The target was a PASTA domain-containing protein from Micromonosporaceae, possibly a single domain of it, with the sequence: MTTTKAAAAPAKVVVPNGVGLDYQSAQDLWRAAGLHVAPATDATGAHRLPLVDANWVVVSQDLKAGTKVAADSFITATVKKYSDS

The starting binder was an antibody Fv: VH: DVQLQESGPSLVKPSQTLSLTCSVTGDSVKKRYWSWIRKFPGNRLEYMGYVSFNGDTYYNPSLKSRISITRDTSKNQYYLDLNSVTTEDTATYYCANGRLDYWGQGTLVTVSA VL: DIVLTQSPATLSVTPGNSVSLSCRASQSIYKALHWYQQKSHESPRLLIKFASKLESGIPSRFSGSGSGTDFTLSINSVETEDFGMYFCQQPLLMPYTFGGGTKLEIK

A model of the two together, with the target as the first chain:
Amino acid sequence: MTTTKAAAAPAKVVVPNGVGLDYQSAQDLWRAAGLHVAPATDATGAHRLPLVDANWVVVSQDLKAGTKVAADSFITATVKKYSDS
Amino acid sequence: DVQLQESGPSLVKPSQTLSLTCSVTGDSVKKRYWSWIRKFPGNRLEYMGYVSFNGDTYYNPSLKSRISITRDTSKNQYYLDLNSVTTEDTATYYCANGRLDYWGQGTLVTVSA
Amino acid sequence: DIVLTQSPATLSVTPGNSVSLSCRASQSIYKALHWYQQKSHESPRLLIKFASKLESGIPSRFSGSGSGTDFTLSINSVETEDFGMYFCQQPLLMPYTFGGGTKLEIK
């Protein structure tokens, strides 16, 4: 009787906490953990594009920090400029 | 380029509060987060905590009952207070930015009777 | 806390030879590992970010490799200015933690 070799389970990664980091640092951290970074959402609703990522701060992320997700999952940050209210 | 410079006393008596100032130039303490790290005799480094752009703080659980990190955005400075020190708190204290790519020169604080 | 274990504690080398320094994490930190150099009476200097990314201004004789739990800093053809302490540091989870250091000294 032959046994079917089980497919390896997809690798899981722990989601880093990017909240409170500048957007450049958060992206670097998420990518280092094996996540893909989706385009950010502007917290003010103004649909601005971050030109200098270090001038934006992450106010929330759509994957909860500390949870395990499949490797290569996408994470989306909500960001604002440090100068926004 | 960001520059950080620690200042404060070099000698503190046991049971007192160790208080240090970090003066920041080239960036604003209203942005990012700003850290304190210390290096003990024997080269062990310990991350102490940070104050963030909005005033939120993180403290290493090993210190949380004794540590306070605050800032003064008008002076572009942030501060370390460490309460109830013992000789085991003797170390070189560094301020650094949140990414730890810019560090102050460090200041040796000795806790001795 | 994530424990970073560096080995060896001391590494003696003749200038011109190559060395490798080890850092092992107590759990997977993926590629989230930085390397620092600290010479006597100086503050730490960032060399390598995220296991393998050379910081601007750092000589190309420095390189980093590894992922997961096992990481290596390599110095090809050590120069006299390279002697000092080397620390690894993980930025993945708070509190940030450092390795105990490797002292690189002249043989």

The site combined strand and loop residues from Val13 to Leu21, a helical face from Ser25 to Ala33, the Val57 to Val59 strand, Ala65, Gly66, and Lys80, Tyr82 and Ser85 near the C terminus. Binder residues are marked HC (heavy chain) or LC (light chain), unmarked residues belong to the target, and numbering is sequential along each chain. All structures and effects came from computation rather than experiment.

The first mutant combined HC Phe53Leu, HC Arg99Tyr and LC Tyr30Met. HC Phe53 had rested against Gly20, Val57 and Tyr82, and HC Arg99 against Ser25, while LC Tyr30 had touched Val13 and Ala33 and hydrogen-bonded to the Val14 backbone. Relative to the start, the predicted effect was strongly negative, and no reliable binding mode emerged. Methionine cannot reproduce the tyrosine's hydrogen bond, which may have contributed.

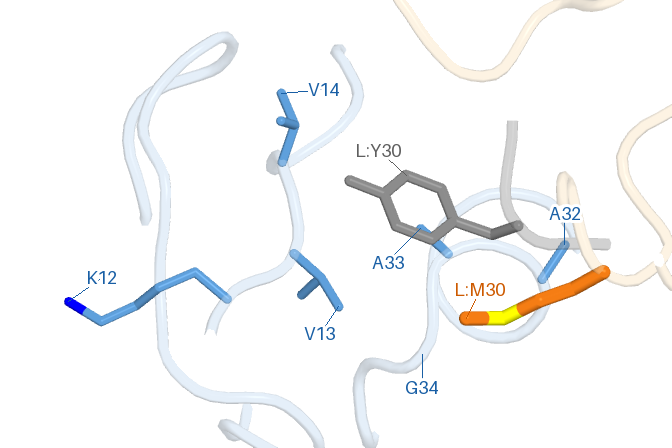
LC Tyr30Met is shown near Val13, Val14 and Ala33, with the old side chain gray, the new one orange and target residues blue. In every panel, a dashed line is a polar contact in that particular model; the text follows the consensus of the predictions, so the two can differ.

HC Ser52Trp was paired with LC Phe50Val. The serine had grazed Gly20, and the phenylalanine had covered Asp28, Leu29 and Ala32 on the helix. Predicted affinity fell sharply, and the Fv could not be placed with confidence. Valine may have been too short to cover the helix, or tryptophan too large to fit beside Gly20.

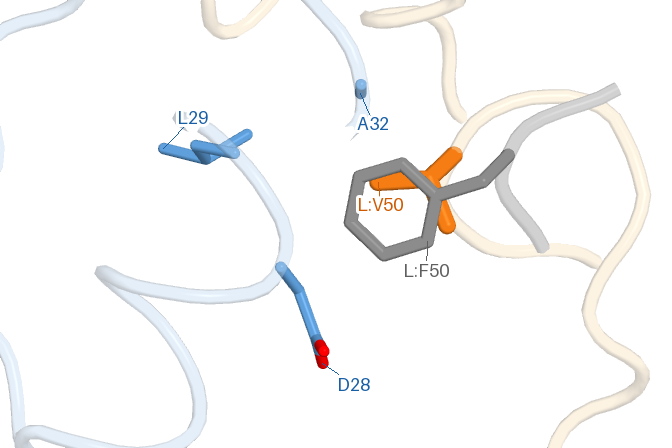
LC Phe50Val is shown with Asp28, Leu29 and Ala32.

HC Tyr33Trp, HC Arg99Thr and LC Phe50Ser replaced residues that had contacted Leu21, Ser25 and the Asp28 to Ala32 patch, respectively. Together they were predicted to be highly deleterious. Without a dependable model of the complex, crowding by the indole and lost helix coverage by the smaller polar residues were both plausible causes.

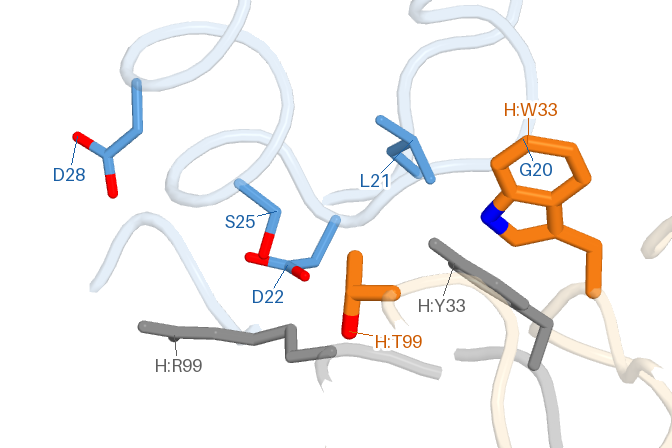
HC Tyr33Trp and HC Arg99Thr appear near Gly20, Leu21, Asp22 and Ser25.

The next mutant carried HC Arg99Ser and LC Lys31Leu. The arginine had leaned on Ser25, while the lysine had touched Ala32 and shared a main-chain hydrogen bond with it. The pair was predicted to diminish binding. LC Leu31 kept both interactions, but HC Ser99 made no lasting contact. Elsewhere, HC Arg32 settled against Tyr82, and HC Tyr33 traded Leu21 for Gly20 and a hydrogen bond to the Val19 backbone. Lost reach toward the helix at HC position 99 seemed the likelier cause, although neither change was tested alone.

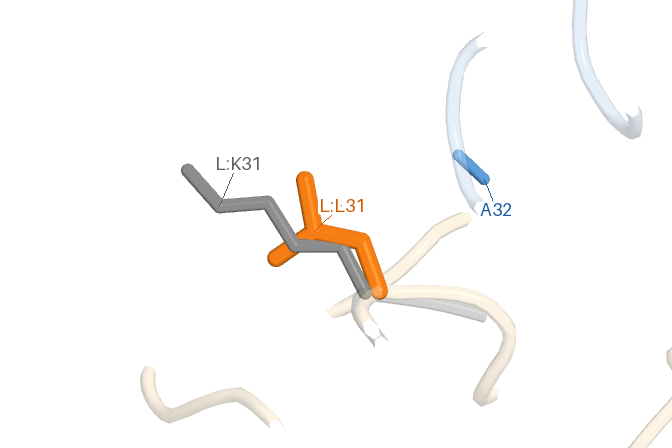
LC Lys31Leu is shown beside Ala32.

LC Tyr30Gly and LC Phe50Pro replaced the ring linked to the Val14 backbone and the ring lying over Leu29. The modelled interface deteriorated severely, leaving the binding mode uncertain. Besides giving up aromatic surface, glycine and proline could have altered the shapes of CDR-L1 and CDR-L2.

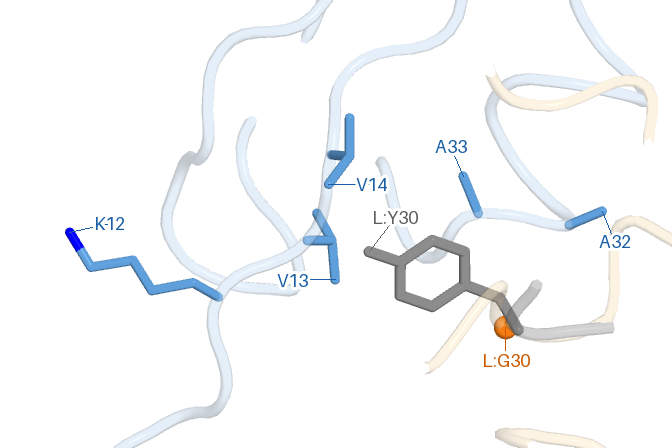
LC Tyr30Gly appears with Val13, Val14, Ala32 and Ala33.

HC Arg32Gly was combined with LC Lys31Gln. The arginine had hydrogen-bonded to the Ala54 backbone and, through its own backbone, to Tyr82, while the lysine had lain against Ala32. The predicted effect was strongly negative, with no trustworthy placement of the Fv. Glycine removed the entire arginine side chain and may also have loosened CDR-H1, but a contribution from the glutamine could not be excluded.

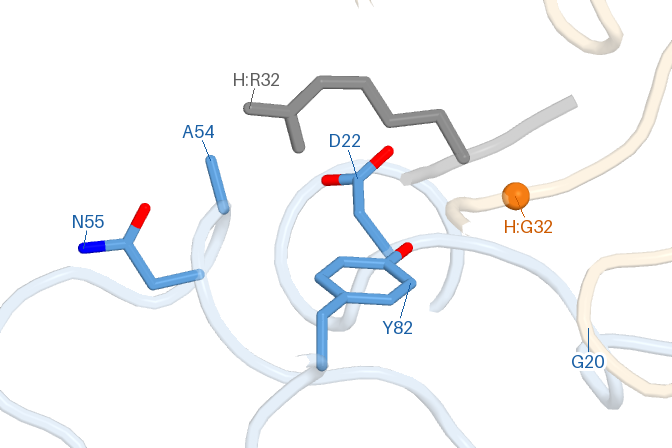
HC Arg32Gly is shown near Asp22, Ala54, Asn55 and Tyr82.

HC Tyr33His, LC Phe50Leu and LC Leu92Tyr altered residues that had touched Leu21, the helical face and Pro16, respectively. Predicted affinity dropped far below that of the starting design, which was still the best design so far. The complex was too uncertain for contacts to be assigned. The two smaller side chains may have left nonpolar surface uncovered, and tyrosine may have been too bulky beside Pro16.

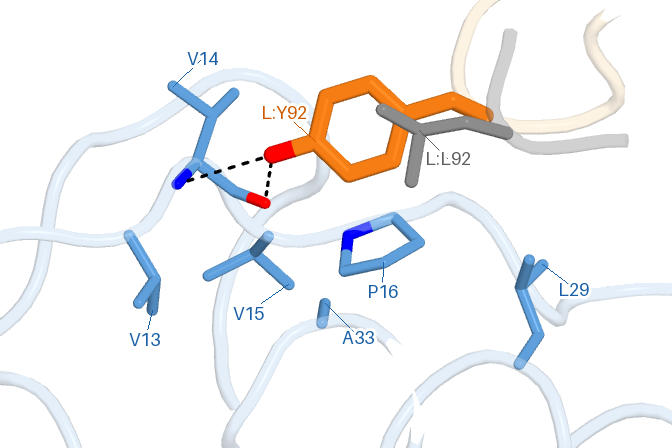
LC Leu92Tyr appears near Val14, Val15, Pro16 and Leu29.

HC Phe53Leu was then paired with HC Gly98Phe. HC Phe53 had contacted Gly20, Val57 and Tyr82, whereas the glycine in CDR-H3 had no stable contact. The modelled interface improved greatly, and this mutant became the best design so far, with both changes carried forward. The Fv shifted on the target, placing HC Phe98 over Gly20 and Leu21, while HC Leu53 retained Val57. HC Arg99 gained a salt bridge with Asp22, HC Tyr33 moved from Leu21 to Gly20, and HC Arg32 gave up its Ala54 bond and replaced HC Lys31 against Tyr82. Because Gly20 has no side chain, a ring can lie close to the loop there, and the new phenylalanine probably filled that space. HC Phe53Leu had also occurred in the first mutant, so its own contribution remained unclear.

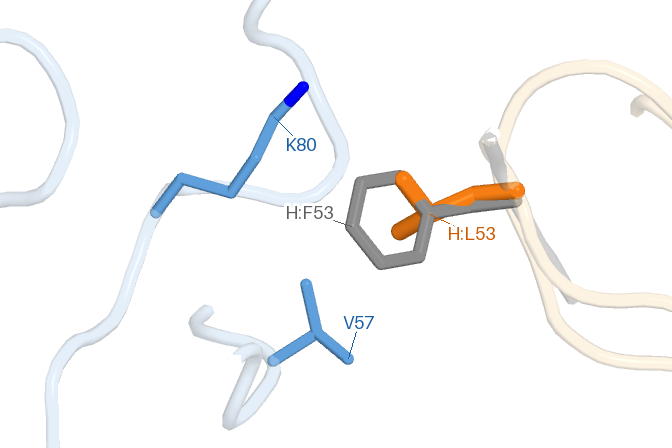
HC Phe53Leu is shown with Val57 and Lys80, with the previous binder superimposed on the new pose.

On this background, LC Leu92Met and LC Leu93Phe changed adjacent residues in CDR-L3. LC Leu92 had rested on Pro16 and formed a main-chain hydrogen bond with Asn17, while LC Leu93 had touched Val14, Ala65 and Gly66. The changes were predicted to be deleterious. Methionine preserved both interactions, and phenylalanine exchanged Ala65 for Val15. Such similar contacts did not readily explain the decline.

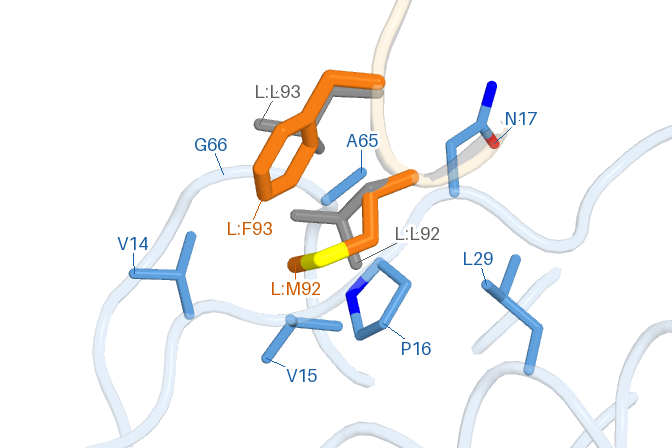
LC Leu92Met and LC Leu93Phe appear with Val14, Val15, Pro16, Asn17, Ala65 and Gly66.

LC Tyr30Arg was introduced with LC Leu92Gly. The tyrosine had covered Val13, Ala32 and Ala33 while bonding to the Val14 backbone, and the leucine had covered Pro16. Predicted affinity fell steeply. Arginine still reached Val13 and Ala33 but lacked the Val14 bond, and glycine kept the main-chain bond to Asn17 but left Pro16 uncovered. These side-chain losses apparently outweighed a regained backbone bond between LC Lys31 and Ala32.

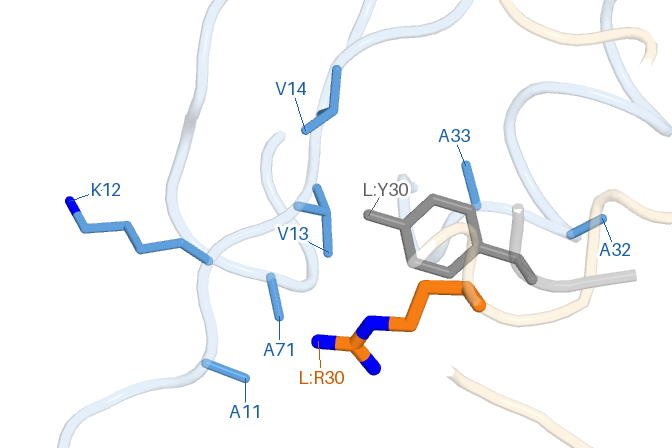
LC Tyr30Arg is shown near Val13, Val14, Ala32 and Ala33.

Another mutant combined HC Tyr33His, LC Phe50Lys and LC Lys53Asp. The tyrosine had lain on Gly20 and the phenylalanine on Asp28 and Leu29, while the lysine had just reached Asp28. The predicted effect was negative. Histidine retained Gly20, LC Lys50 formed a salt bridge with Asp28 but lost Leu29, and LC Asp53 made no persistent contact. The new ion pair may not have repaid the loss of nonpolar packing, particularly with another carboxylate introduced near Asp28.

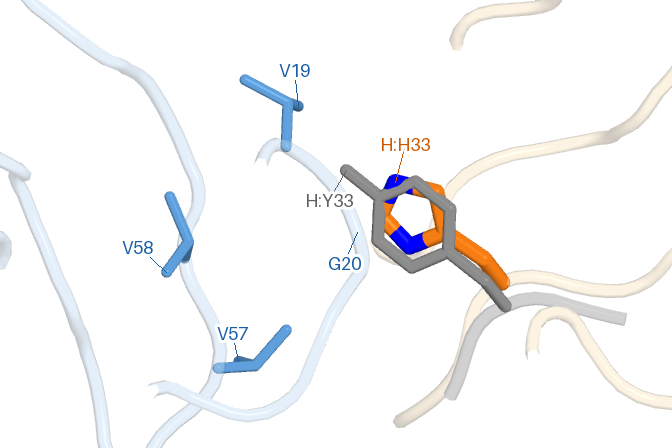
HC Tyr33His appears with Val19, Gly20, Val57 and Val58.

HC Asn54Asp, HC Asp101Ala and LC Ile29Leu changed residues in CDR-H2, CDR-H3 and CDR-L1 that had made no stable contact with the target. They were predicted to boost binding, and all three were retained in the best design so far. HC Asp54 formed a salt bridge with Lys80, whereas the other two residues still did not engage the target. HC Lys31 returned to Tyr82, HC Tyr33 added Val19, and HC Leu53 added Val59. Placing a negative charge opposite Lys80 with little change in size was the most direct explanation, although the other changes could have acted through loop shape.

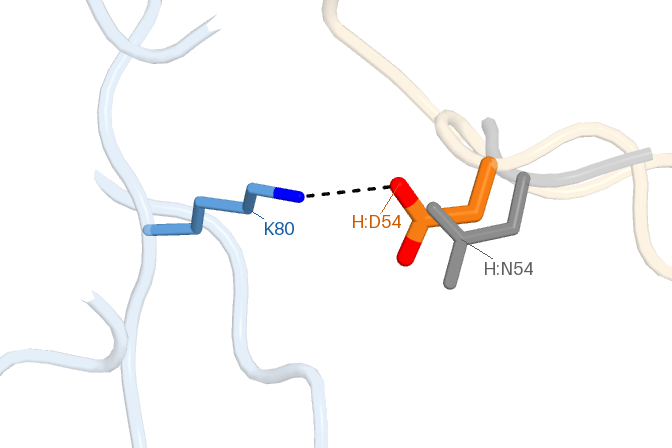
HC Asn54Asp is shown with Lys80.

HC Lys31Arg, HC Tyr33Phe and LC Lys31Ile followed. HC Lys31 had rested on Tyr82 and HC Tyr33 on Val19, Gly20 and Val57, while LC Lys31 had only brushed Ala32. Predicted affinity rose, and this mutant became the best design so far. HC Phe33 kept the tyrosine's contacts, LC Ile31 sat against Ala32, and HC Arg31 lightly touched Tyr82 and Ser85. New contacts joined HC Lys30 to Ser85, LC Tyr30 to the target's Ala32, and LC Ala32 to Leu29, while those of HC Leu53 with Val59, LC Tyr30 with Val13, and LC Phe50 with Asp28 were lost. A ring without a hydroxyl may have suited the valine-lined patch, and isoleucine the alanine methyl group, but their effects were not separated.

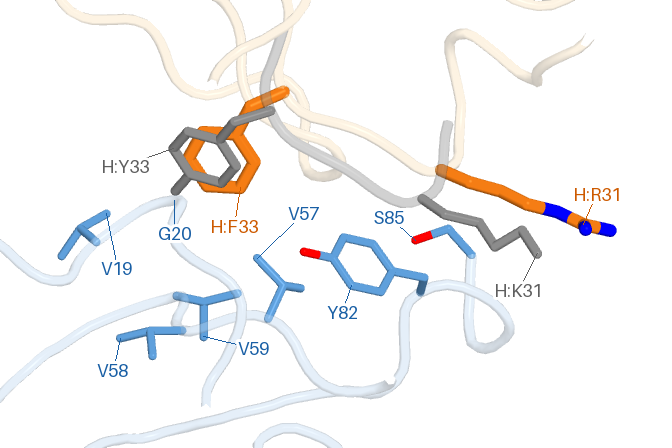
HC Tyr33Phe and HC Lys31Arg appear with Val19, Gly20, Val57, Tyr82 and Ser85.

LC Ile31Thr and LC Phe50Ile altered two residues facing the helix, which by then contacted Ala32 and Ser25, respectively. The modelled interface deteriorated. Threonine only skimmed Ala32, and LC Ile50 lay on Leu29 instead of Ser25. LC Tyr30 exchanged Ala32 for Val13 and LC Leu93 gained Val14, while HC Lys30 lost Ser85 and HC Leu53 lost Lys80. Thinner coverage of the helix, especially at Ala32, was a plausible cause.

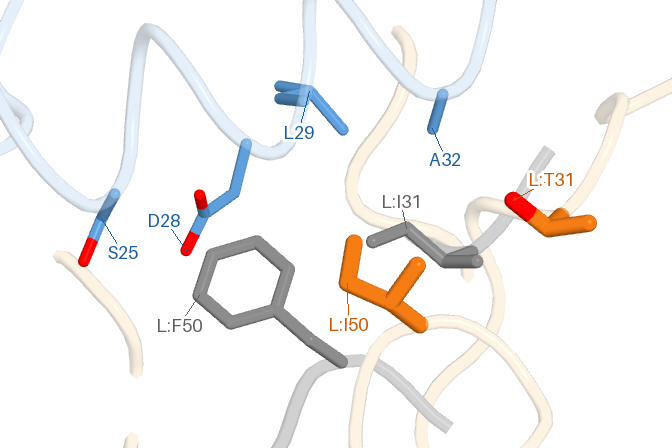
LC Phe50Ile and LC Ile31Thr are shown with Ser25, Asp28, Leu29 and Ala32.

The reversion HC Phe33Tyr was combined with LC Tyr30Ser. HC Phe33 had covered Val19, Gly20 and Val57, and LC Tyr30 had spanned Ala32, Ala33 and the Val14 backbone. These changes were predicted to diminish binding greatly. HC Tyr33 lost Val19, and LC Ser30 touched Ala33 and bonded to its backbone but no longer reached Val14 or Ala32. Along the helix, LC Phe50 moved from Ser25 to Asp28, Leu29 and Ala32, LC Ala32 lost Leu29, and LC Lys53 lost a salt bridge with Asp28. Since earlier designs had accommodated HC Tyr33, the short serine probably accounted for much of the decline.

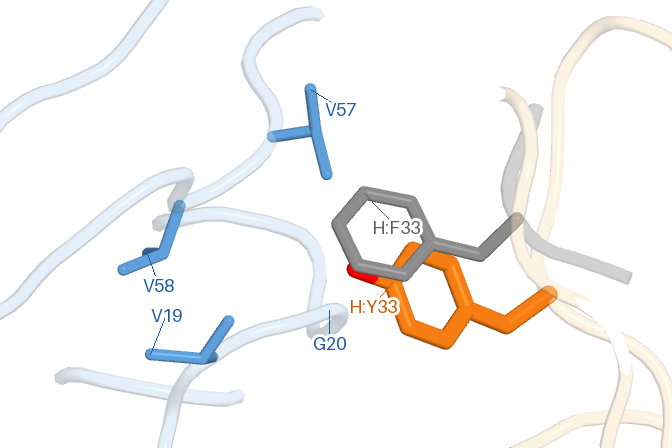
HC Phe33Tyr appears near Val19, Gly20, Val57 and Val58.

HC Asp54Asn, HC Phe98Gln and LC Leu93Thr replaced the partner of Lys80, the ring over Val19, Gly20 and Leu21, and the leucine against Ala65 and Gly66. The predicted effect was strongly negative. All three new residues made only glancing contacts, the salt bridge disappeared, and HC Lys30 lost Ser85. Removing a charge pair and two nonpolar contacts together probably explained the size of the effect, though it could not be divided among them.

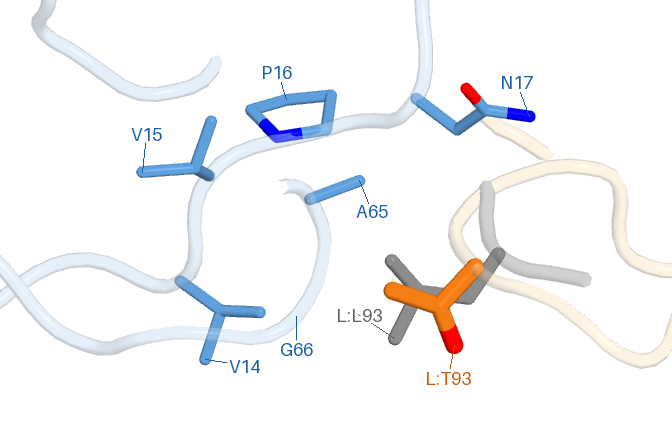
LC Leu93Thr is shown with Val14, Val15, Asn17, Ala65 and Gly66.

The best design overall carried HC Lys31Arg, HC Tyr33Phe, HC Phe53Leu, HC Asn54Asp, HC Gly98Phe, HC Asp101Ala, LC Ile29Leu and LC Lys31Ile. Its interface was modelled with confidence and was greatly improved over the start. Its sequence was: VH: DVQLQESGPSLVKPSQTLSLTCSVTGDSVKRRFWSWIRKFPGNRLEYMGYVSLDGDTYYNPSLKSRISITRDTSKNQYYLDLNSVTTEDTATYYCANFRLAYWGQGTLVTVSA VL: DIVLTQSPATLSVTPGNSVSLSCRASQSLYIALHWYQQKSHESPRLLIKFASKLESGIPSRFSGSGSGTDFTLSINSVETEDFGMYFCQQPLLMPYTFGGGTKLEIK

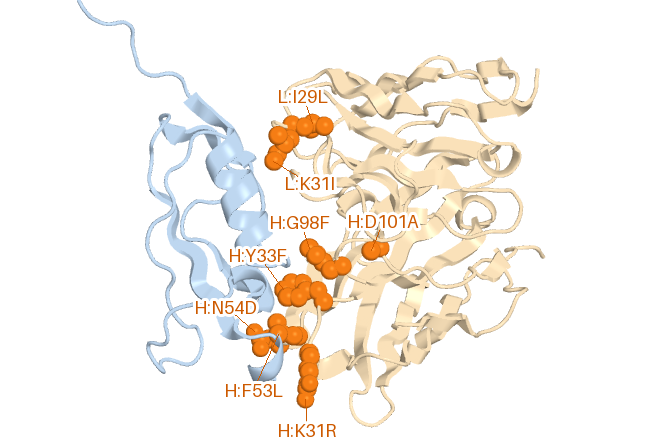
The whole final complex is shown with the target pale blue, the binder pale orange and side chains that differ from the start as orange spheres.

Overall, the predictions favored nonpolar coverage of the target's Val19 to Leu21 loop and Val57, supplied by phenylalanines at HC positions 33 and 98 alongside HC Leu53. They also favored complementary charges, with HC Asp54 opposite Lys80 and LC Lys53 opposite Asp28, while HC Arg32 and HC Lys30 lay against Tyr82 and Ser85. On the light chain, the preferred design used LC Tyr30 to link the Val14 backbone to the helix, a nonpolar LC Ile31 against Ala32, an aromatic LC Phe50 on the helical face, and leucines at LC positions 92 and 93 against Pro16 and the Ala65 and Gly66 pair. Although changes were always tested in combination, the predictions argued against replacing LC Tyr30, LC Phe50 or either of those leucines, against truncating HC Arg32 or HC Arg99, and against putting small or polar side chains where rings and branched hydrocarbons covered the target.